# A minibinder against a BrnT family toxin

## The starting interface

The starting design is an 81-residue minibinder that lays a β-sheet against its target, a BrnT family toxin from a Vulcanimicrobiota bacterium.

Target sequence: MDEDDYRDDGYEWSEAKSADRMARSGFDFHAARRVLESDRYVERWDERHSGLDEERVVATGMLGPAYISVVYTPRGSRKRIISAFEADDDDIADFMVTYALE

Starting design: MKFRLTKIRVPGIDNRFYYRFRHKGELLHVNVFDLRDEDGRPYYFLVYRLPDGSVRDARVPRSRRSDVRRYVNEFLEEVLA

The predicted pose of the binder on its target:
């Protein structure tokens, strides 16, 4: 286990990457994981970054009033958060089709 | 294949997903249901809502070749012709 990695029963990530996201966007991976803990998100395969040995999933949901995407890879009983960022319009549209308020 | 399809999953729902695609500059979605008939045979049920609110659908047996993307493309070509 890397000295800078966060890890608990459900999640792991690089603390350096989490801090970088906080500096860039005002949320860290602790905040981003709330999307994955919710029942309100959509997922797609990250075709650009998935390799033979690594499955990368892009999950898109809401963090407060904002839409964010969280990239993770399954690691047994945990999800490793690779990245998190403000969602693009296409991923927002996918969320809205599923969860649009009636 | 005419339409570039991206599969969109909803966590906790294993028998339904969407394909996202682009047509004439618009981002659109088609529903795919993975269902079983009364005899237990698997099939895909494709559903698309047109802008006028009408719904088009098709049933595709899953026991054939497993490339559901091809069948979705054929369906969309017909529906959007």
């Amino acid at each position: 286990m890397d000295e800078d990695d966060y890890r608990d029963d459900g999640y792991e990530w690089s603390e350096a990457k989490s801090a970088d996201r906080m500096a860039r966007s005002g949320f860290d991976f602790h905040a981003a994981r709330r999307v994955l803990e919710s029942d309100r998100y959509v997922e797609r395969w990250d075709e650009r970054h998935s390799g033979l040995d690594e499955e990368r999933v892009v999950a898109t949901g809401m963090l407060g009033p904002a839409y964010i995407s969280v990239v993770y890879t399954p690691r047994g009983s945990r999800k490793r958060i690779i990245s998190a960022f403000e969602a693009d319009d296409d991923d927002i549209a996918d969320f809205m089709v599923t969860y649009a308020l009636e | 294949m005419k339409f570039r399809l991206t599969k969109i999953r909803v966590p906790g729902i294993d028998n339904r997903f969407y394909y996202r695609f682009r047509h004439k500059g618009e981002l659109l979605h088609v529903n795919v249901f993975d269902l079983r008939d009364e005899d237990g045979r698997p099939y895909y049920f494709l559903v698309y809502r047109l802008p006028d609110g009408s719904v088009r659908d098709a049933r595709v047996p899953r026991s054939r070749r497993s490339d559901v993307r091809r069948y979705v493309n054929e369906f969309l070509e017909e529906v959007l012709a």

The binder's first strand runs alongside the target strand spanning Val42 to Arg44, with binder Arg9 pairing backbone to backbone with target Glu43. Binder Ile8 nestles among target Val42, Arg44 and Asp94. The second and third strands cover a target helix, where binder Arg20 and Arg22 meet an acidic patch formed by Asp90, Asp91 and Asp94.

All structures here are models, and every verdict on binding rests on a computed assessment of the interface, not on a measurement. Each mutant is built from the current lead, initially the starting design, and is compared with it.

## The sheet and its edge strand

The mutant combining Asn31His and Arg49Ile is predicted to bind far more weakly. Neither original residue has a lasting contact with the target, yet the model can no longer place the binder reliably. The old contacts do not explain this, and the two replacements cannot be judged separately.

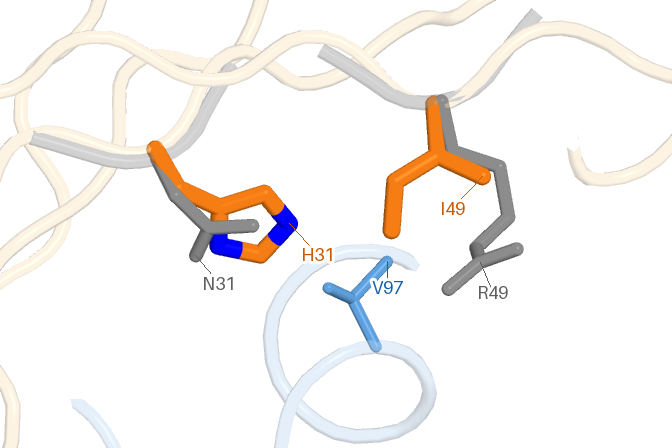
Asn31His and Arg49Ile laid onto the earlier pose near target Val97, with old side chains gray, new ones orange and target residues blue. Each close-up shows one of several predicted models, with close polar atoms joined by dashes; the text counts only contacts that most of the models share.

Lys2Arg is predicted to weaken binding. Neither side chain engages the target. Elsewhere, binder Arg4 gains a salt bridge to target Glu47, while binder Arg20 loses its bridge to target Asp90 and binder His29 leaves target Ala93. Any effect is probably indirect.

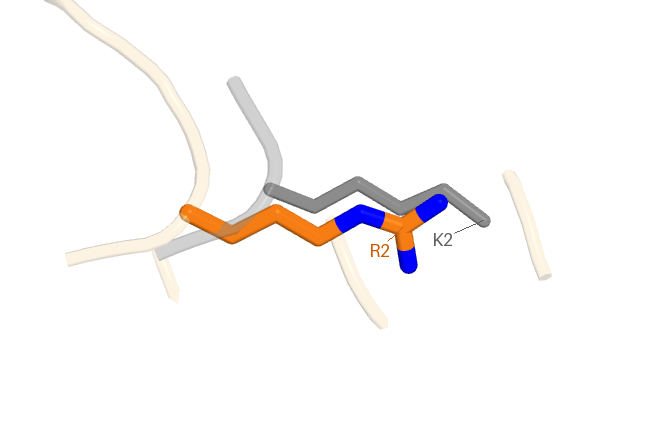
Lys2Arg, with no target residue close enough to draw.

Ile8Arg underperforms badly in silico, leaving no dependable docked arrangement. Isoleucine fills the space among target Val42, Arg44 and Asp94. A long, charged arginine probably fits poorly beside the valine and may be repelled by target Arg44.

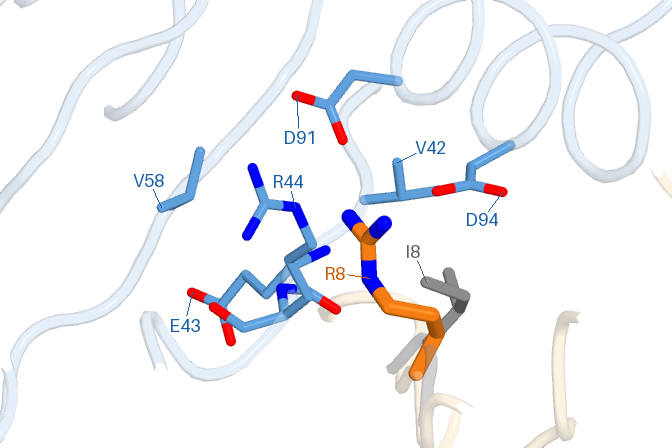
Ile8Arg laid onto the earlier pose, near target Val42, Arg44 and Asp94.

Together, Thr6His, Arg9Glu and Leu27Arg are predicted to weaken binding greatly, and the binder's position becomes uncertain. In the current lead, binder Thr6 leans on target Arg44, binder Leu27 rests on target Asp90, and binder Arg9 forms a salt bridge with target Glu43. Turning that bridge into a pair of like charges is one plausible cause.

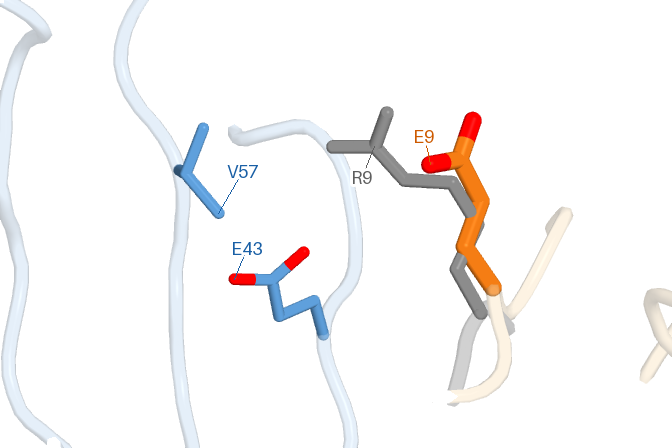
Arg9Glu laid onto the earlier pose, near target Glu43 and Val57.

## The loop after the first strand

The mutant carrying Pro11Lys, Tyr18Val and Val60Ile is predicted to bind more tightly and becomes the current lead. Where proline only rests against target Tyr41, lysine also reaches target Asp39, pairs with the backbone of Tyr41 and hydrogen bonds through its own backbone to target Tyr99. Proline has no backbone NH to donate, so replacing it plausibly extends the strand pairing.

Binder Val18 only grazes target Thr98, whereas the tyrosine covers both Val97 and Thr98, and position 60 stays off the interface. Binder Val10 and Arg16 gain contacts with target Tyr99 and Thr98, respectively, and binder Arg4 bridges to target Glu47, though Arg20 lets go of target Asp90. The gain cannot be assigned to any one replacement.

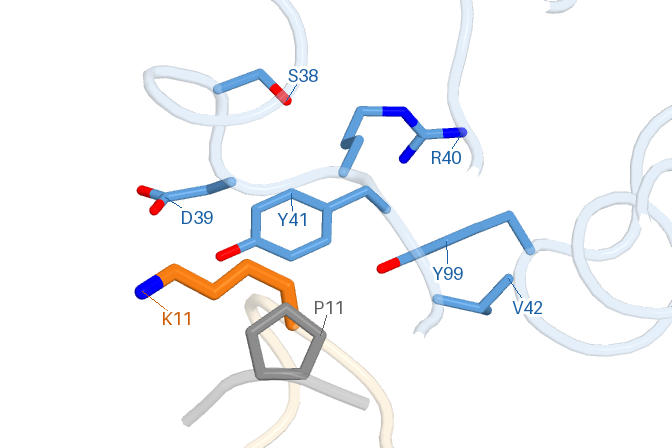
Pro11Lys beside target Asp39, Tyr41 and Tyr99.

Arg9Asn, Ile13Met and Leu27Phe together underperform by a wide margin in silico, with no trustworthy placement of the binder. Each alters a contact residue: binder Arg9 at target Glu43, Ile13 at target Tyr99 and Leu27 at target Asp90. Their individual effects are unknown.

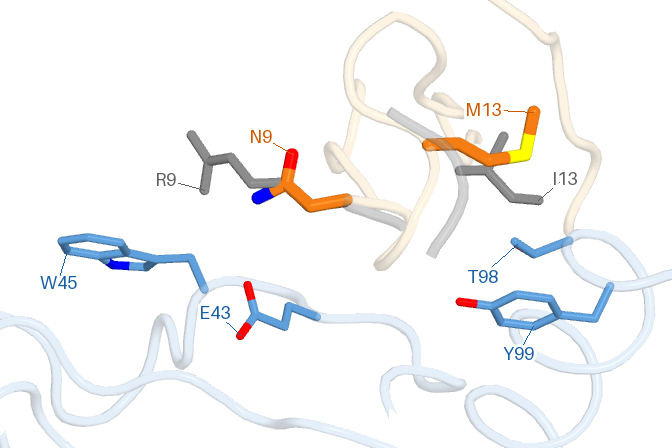
Arg9Asn and Ile13Met near target Glu43, Trp45, Thr98 and Tyr99.

## The helix-facing surface and the sheet around it

With Asp34Leu, the binder is predicted to bind more weakly. This third-strand position makes no sustained target contact as either residue, so the contacts offer no explanation.

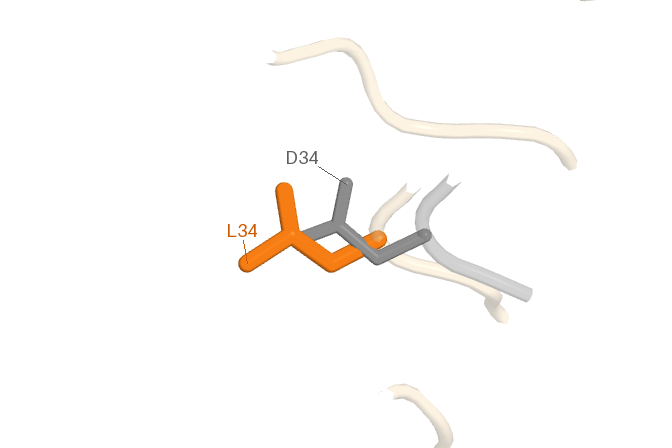
Asp34Leu, with no target residue within drawing range.

Arg22Leu is predicted to weaken binding sharply. The arginine forms a salt bridge with target Asp90, and the shorter, uncharged leucine makes no lasting contact in its place. This single replacement suggests that the acidic end of the target helix needs a positive partner.

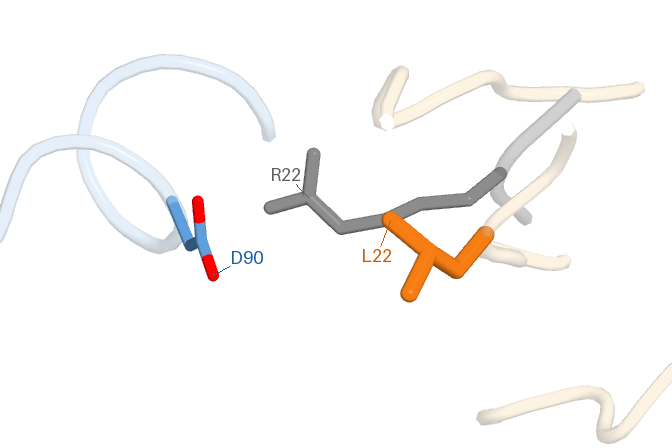
Arg22Leu near target Asp90.

The Ile8Met mutant is predicted to bind much more weakly, and the model settles on no reliable complex. Methionine is hydrophobic too, but it is unbranched and flexible. The space by target Val42, Arg44 and Asp94 seems to demand a particular shape.

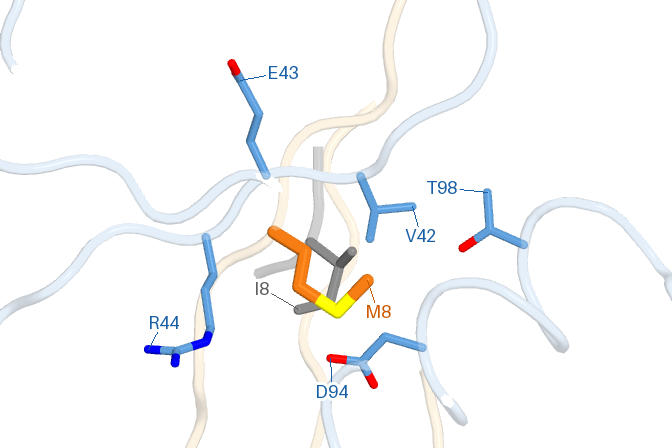
Ile8Met among target Val42, Arg44, Asp94 and Thr98.

Phe45His outperforms the current lead in silico and is carried forward. Neither residue at this fourth-strand position holds a contact with the target, and the only change at the interface is the loss of the hydrogen bond between binder Lys11 and target Tyr99. The contacts do not account for the improvement.

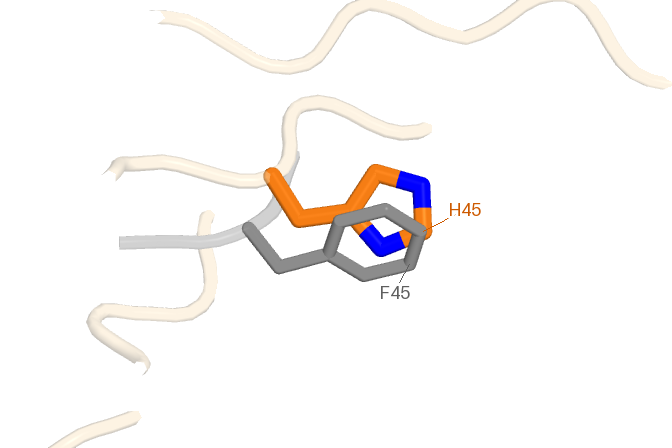
Phe45His, with no target residue near enough to show.

## Side chains between the target's strand and helix

Combining Arg4Met, Ile8Leu and Lys11Leu is predicted to weaken binding greatly. Binder Met4 gives up the salt bridge to target Glu47. Binder Leu8 keeps target Val42 and Asp94 but loses Arg44, and binder His29 slips off target Ala93. Binder Leu11 preserves the backbone pairing with target Tyr41 and adds contacts with target Glu43 and Tyr99. Given the earlier mutants, position 8 is a likely contributor, although it is not isolated here.

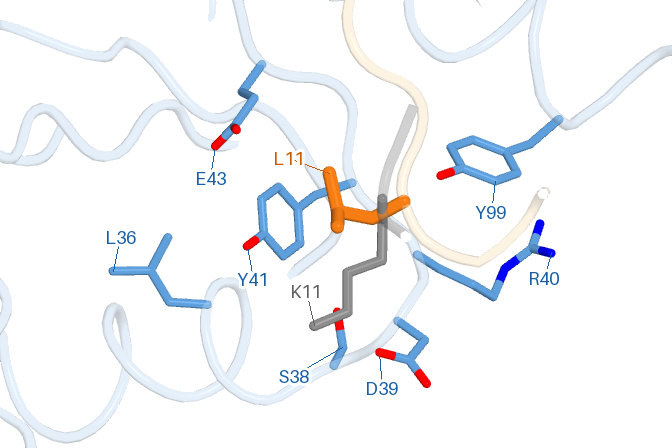
Lys11Leu beside target Asp39, Tyr41, Glu43 and Tyr99.

Ile8Met, now in the background containing His45, again underperforms heavily in silico. This time the binder docks, with methionine touching target Asp94 but neither Val42 nor Arg44. Binder His29 also loses target Ala93. Added contacts from binder Lys11 to target Tyr99 and from binder Arg20 to target Asp94 do not compensate, which suggests that isoleucine's value lies in linking the target's strand and helix.

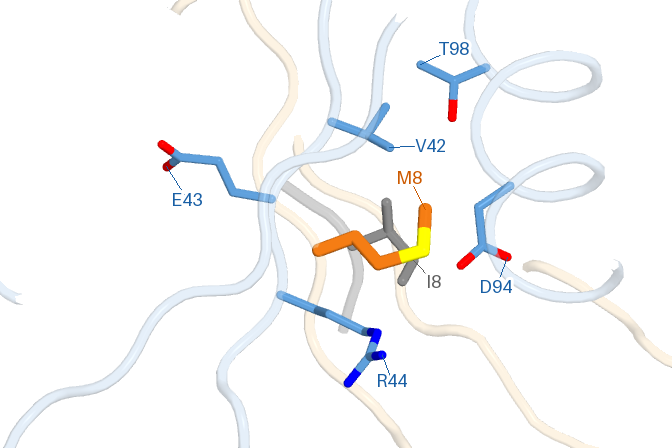
Ile8Met near target Val42, Glu43, Arg44 and Asp94.

The Leu27Met mutant is predicted to bind far more weakly. Both side chains lie against target Asp90, and binder Lys11 even regains its bond to target Tyr99. Leucine's branched shape may fit better, but the contacts do not reveal why the loss is so large.

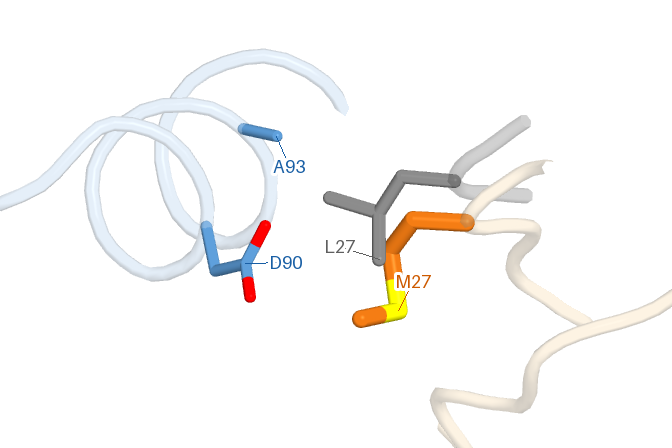
Leu27Met beside target Asp90 and Ala93.

Pairing Ile8Val with Arg9Ser is predicted to weaken binding substantially. Valine, one carbon shorter than isoleucine, retains target Val42 and Asp94 but misses Arg44. Serine keeps the backbone pairing with target Glu43 and forfeits the salt bridge. Either loss could be responsible, and the mutant trails despite extra contacts from binder Lys11 and Arg20.

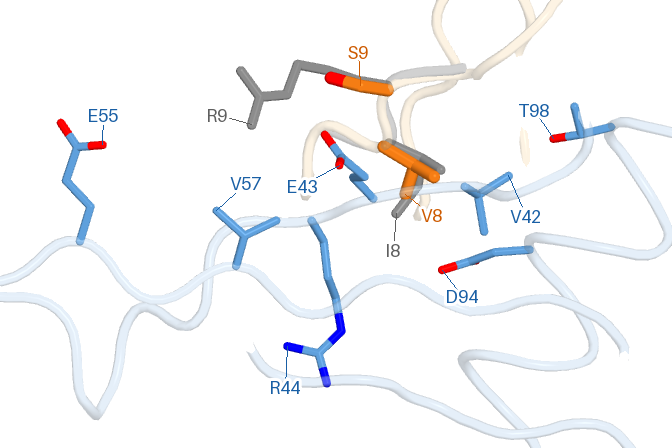
Ile8Val and Arg9Ser near target Val42, Glu43, Arg44 and Asp94.

The mutant with Arg9Glu, Val10Ile and His29Phe underperforms severely in silico. The binder shifts to a different patch. Binder Glu9 pairs with the backbone of target Trp45 instead of Glu43, and binder Ile10 trades target Thr98 and Tyr99 for Trp45 and Glu47. Binder Phe29 meets target Trp45, Glu55, Val57 and Pro74, while binder Arg16 leaves target Thr98. Phenylalanine cannot reproduce the histidine's hydrogen bond to target Asp94, which, along with the charge reversal at position 9, may disfavor the original site.

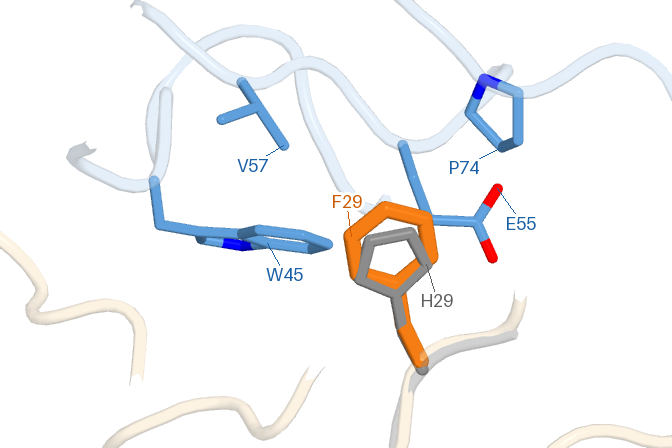
His29Phe with the earlier binder laid onto the new pose, near target Trp45, Glu55, Val57 and Pro74.

## The flanks of the interface

Lys7Ile, Arg16Glu and Arg20Lys together are predicted to weaken binding drastically, and no credible pose emerges. Binder Lys7 only brushes target Glu43 and Arg44, but binder Arg16 hydrogen bonds to the backbone of target Thr98, and binder Arg20 bridges target Asp91 and Asp94. Glutamate cannot donate that hydrogen bond, and lysine is less suited to spanning neighboring carboxylates. Either could contribute.

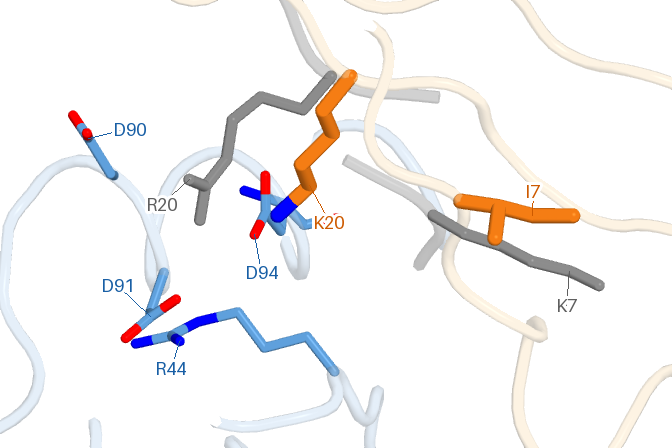
Arg20Lys and Lys7Ile laid onto the earlier pose, near target Arg44, Asp90, Asp91 and Asp94.

The Lys7Arg and Leu27Met mutant is predicted to bind much more weakly. Position 7 still skims target Glu43 and Arg44, and position 27 still rests on target Asp90. Leu27Met alone gives a large predicted loss, so it may be enough to explain this one.

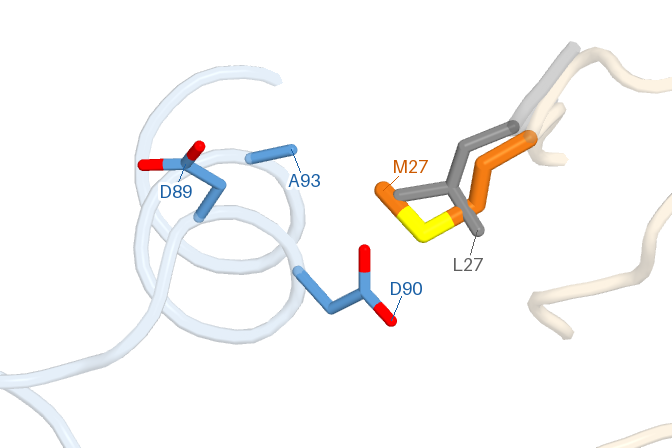
Leu27Met near target Asp89, Asp90 and Ala93.

Arg4Asp with Asn31His is predicted to strengthen binding, and this mutant becomes the current lead. Binder Asp4 abandons the salt bridge to target Glu47, which therefore appears dispensable. Binder His31 lays its ring against target Val97, a contact the asparagine does not make. In the loop, binder Gly12 gains backbone pairing with target Asp39 and Lys11 recovers its bond to target Tyr99. Binder Arg9 adds close contact with target Glu43, while His29 loses some with target Asp94. Covering the hydrophobic valine may help, but neither replacement is tested alone.

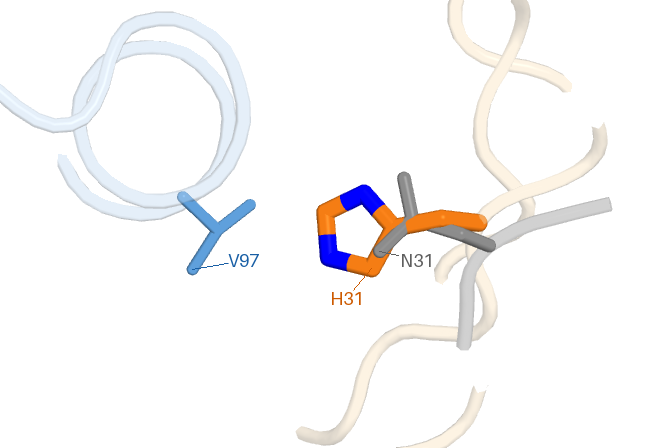
Asn31His beside target Val97.

The mutant combining Lys7Pro, Arg49Ile and Ser63Thr underperforms in silico. Proline touches target Glu43 and Arg44 as lightly as lysine does, and positions 49 and 63 stay clear of the target, so the contacts leave the result unexplained. Proline may disturb the first strand. Arg49Ile is also suspect, since Asn31His loses when paired with it and gains in another combination.

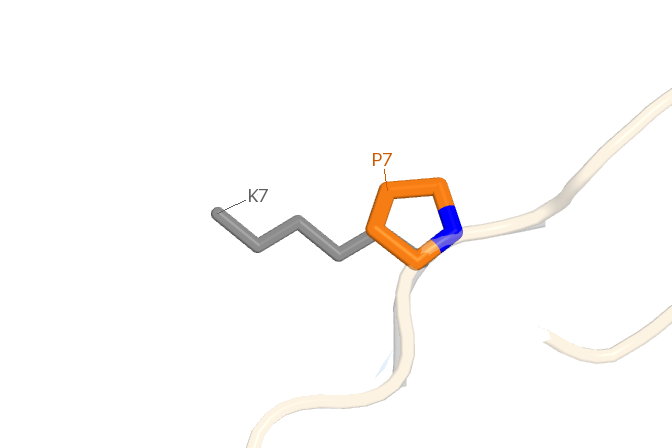
Lys7Pro, with no target residue close enough to appear.

## The overall interface and what the target wants

The best design carries Arg4Asp, Pro11Lys, Tyr18Val, Asn31His, Phe45His and Val60Ile. It is predicted to bind far more tightly than the starting design, with a confidently modelled interface.

Final design: MKFDLTKIRVKGIDNRFVYRFRHKGELLHVHVFDLRDEDGRPYYHLVYRLPDGSVRDARIPRSRRSDVRRYVNEFLEEVLA

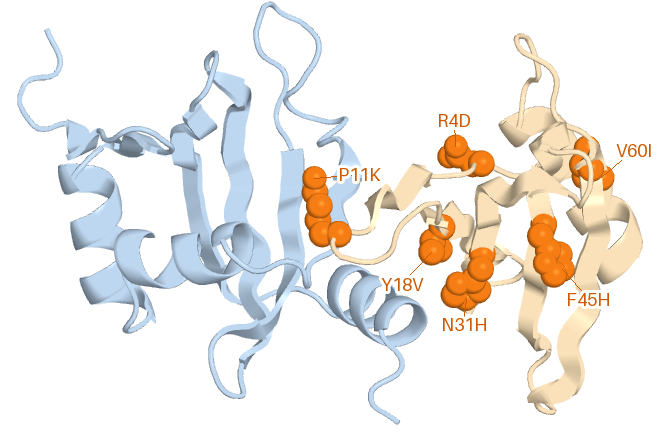
The whole final complex, with the target pale blue, the binder pale orange and side chains that differ from the start as orange spheres.

The predictions favor a binder that pairs its backbone along the target's edge, with binder positions 9, 11 and 12 meeting target Glu43, Tyr41 and Asp39. That suggests a non-proline residue at 11 and a positive charge near target Glu43, supplied in the final model by binder Lys11. Position 8 favors isoleucine, which reaches target Val42, Arg44 and Asp94 at once. Arginine and methionine fare poorly there, as do combinations containing leucine or valine.

Along the target helix, the predictions favor arginine at binder position 22 and leucine at 27, both against target Asp90. With less direct evidence, they favor Arg20 at the acidic patch, His29 hydrogen bonding to target Asp94, and His31 over target Val97. Binder Val10, Ile13 and Arg16 cover the far end of the helix around target Thr98 and Tyr99.

The changes to avoid, by these predictions, are removing the charge at 22, reshaping the side chains at 8 or 27 even conservatively, and probably placing acids at 9 or 16. Positions away from the interface also need checking, since replacements at 2, 34 and 45 each shift predicted binding without engaging the target.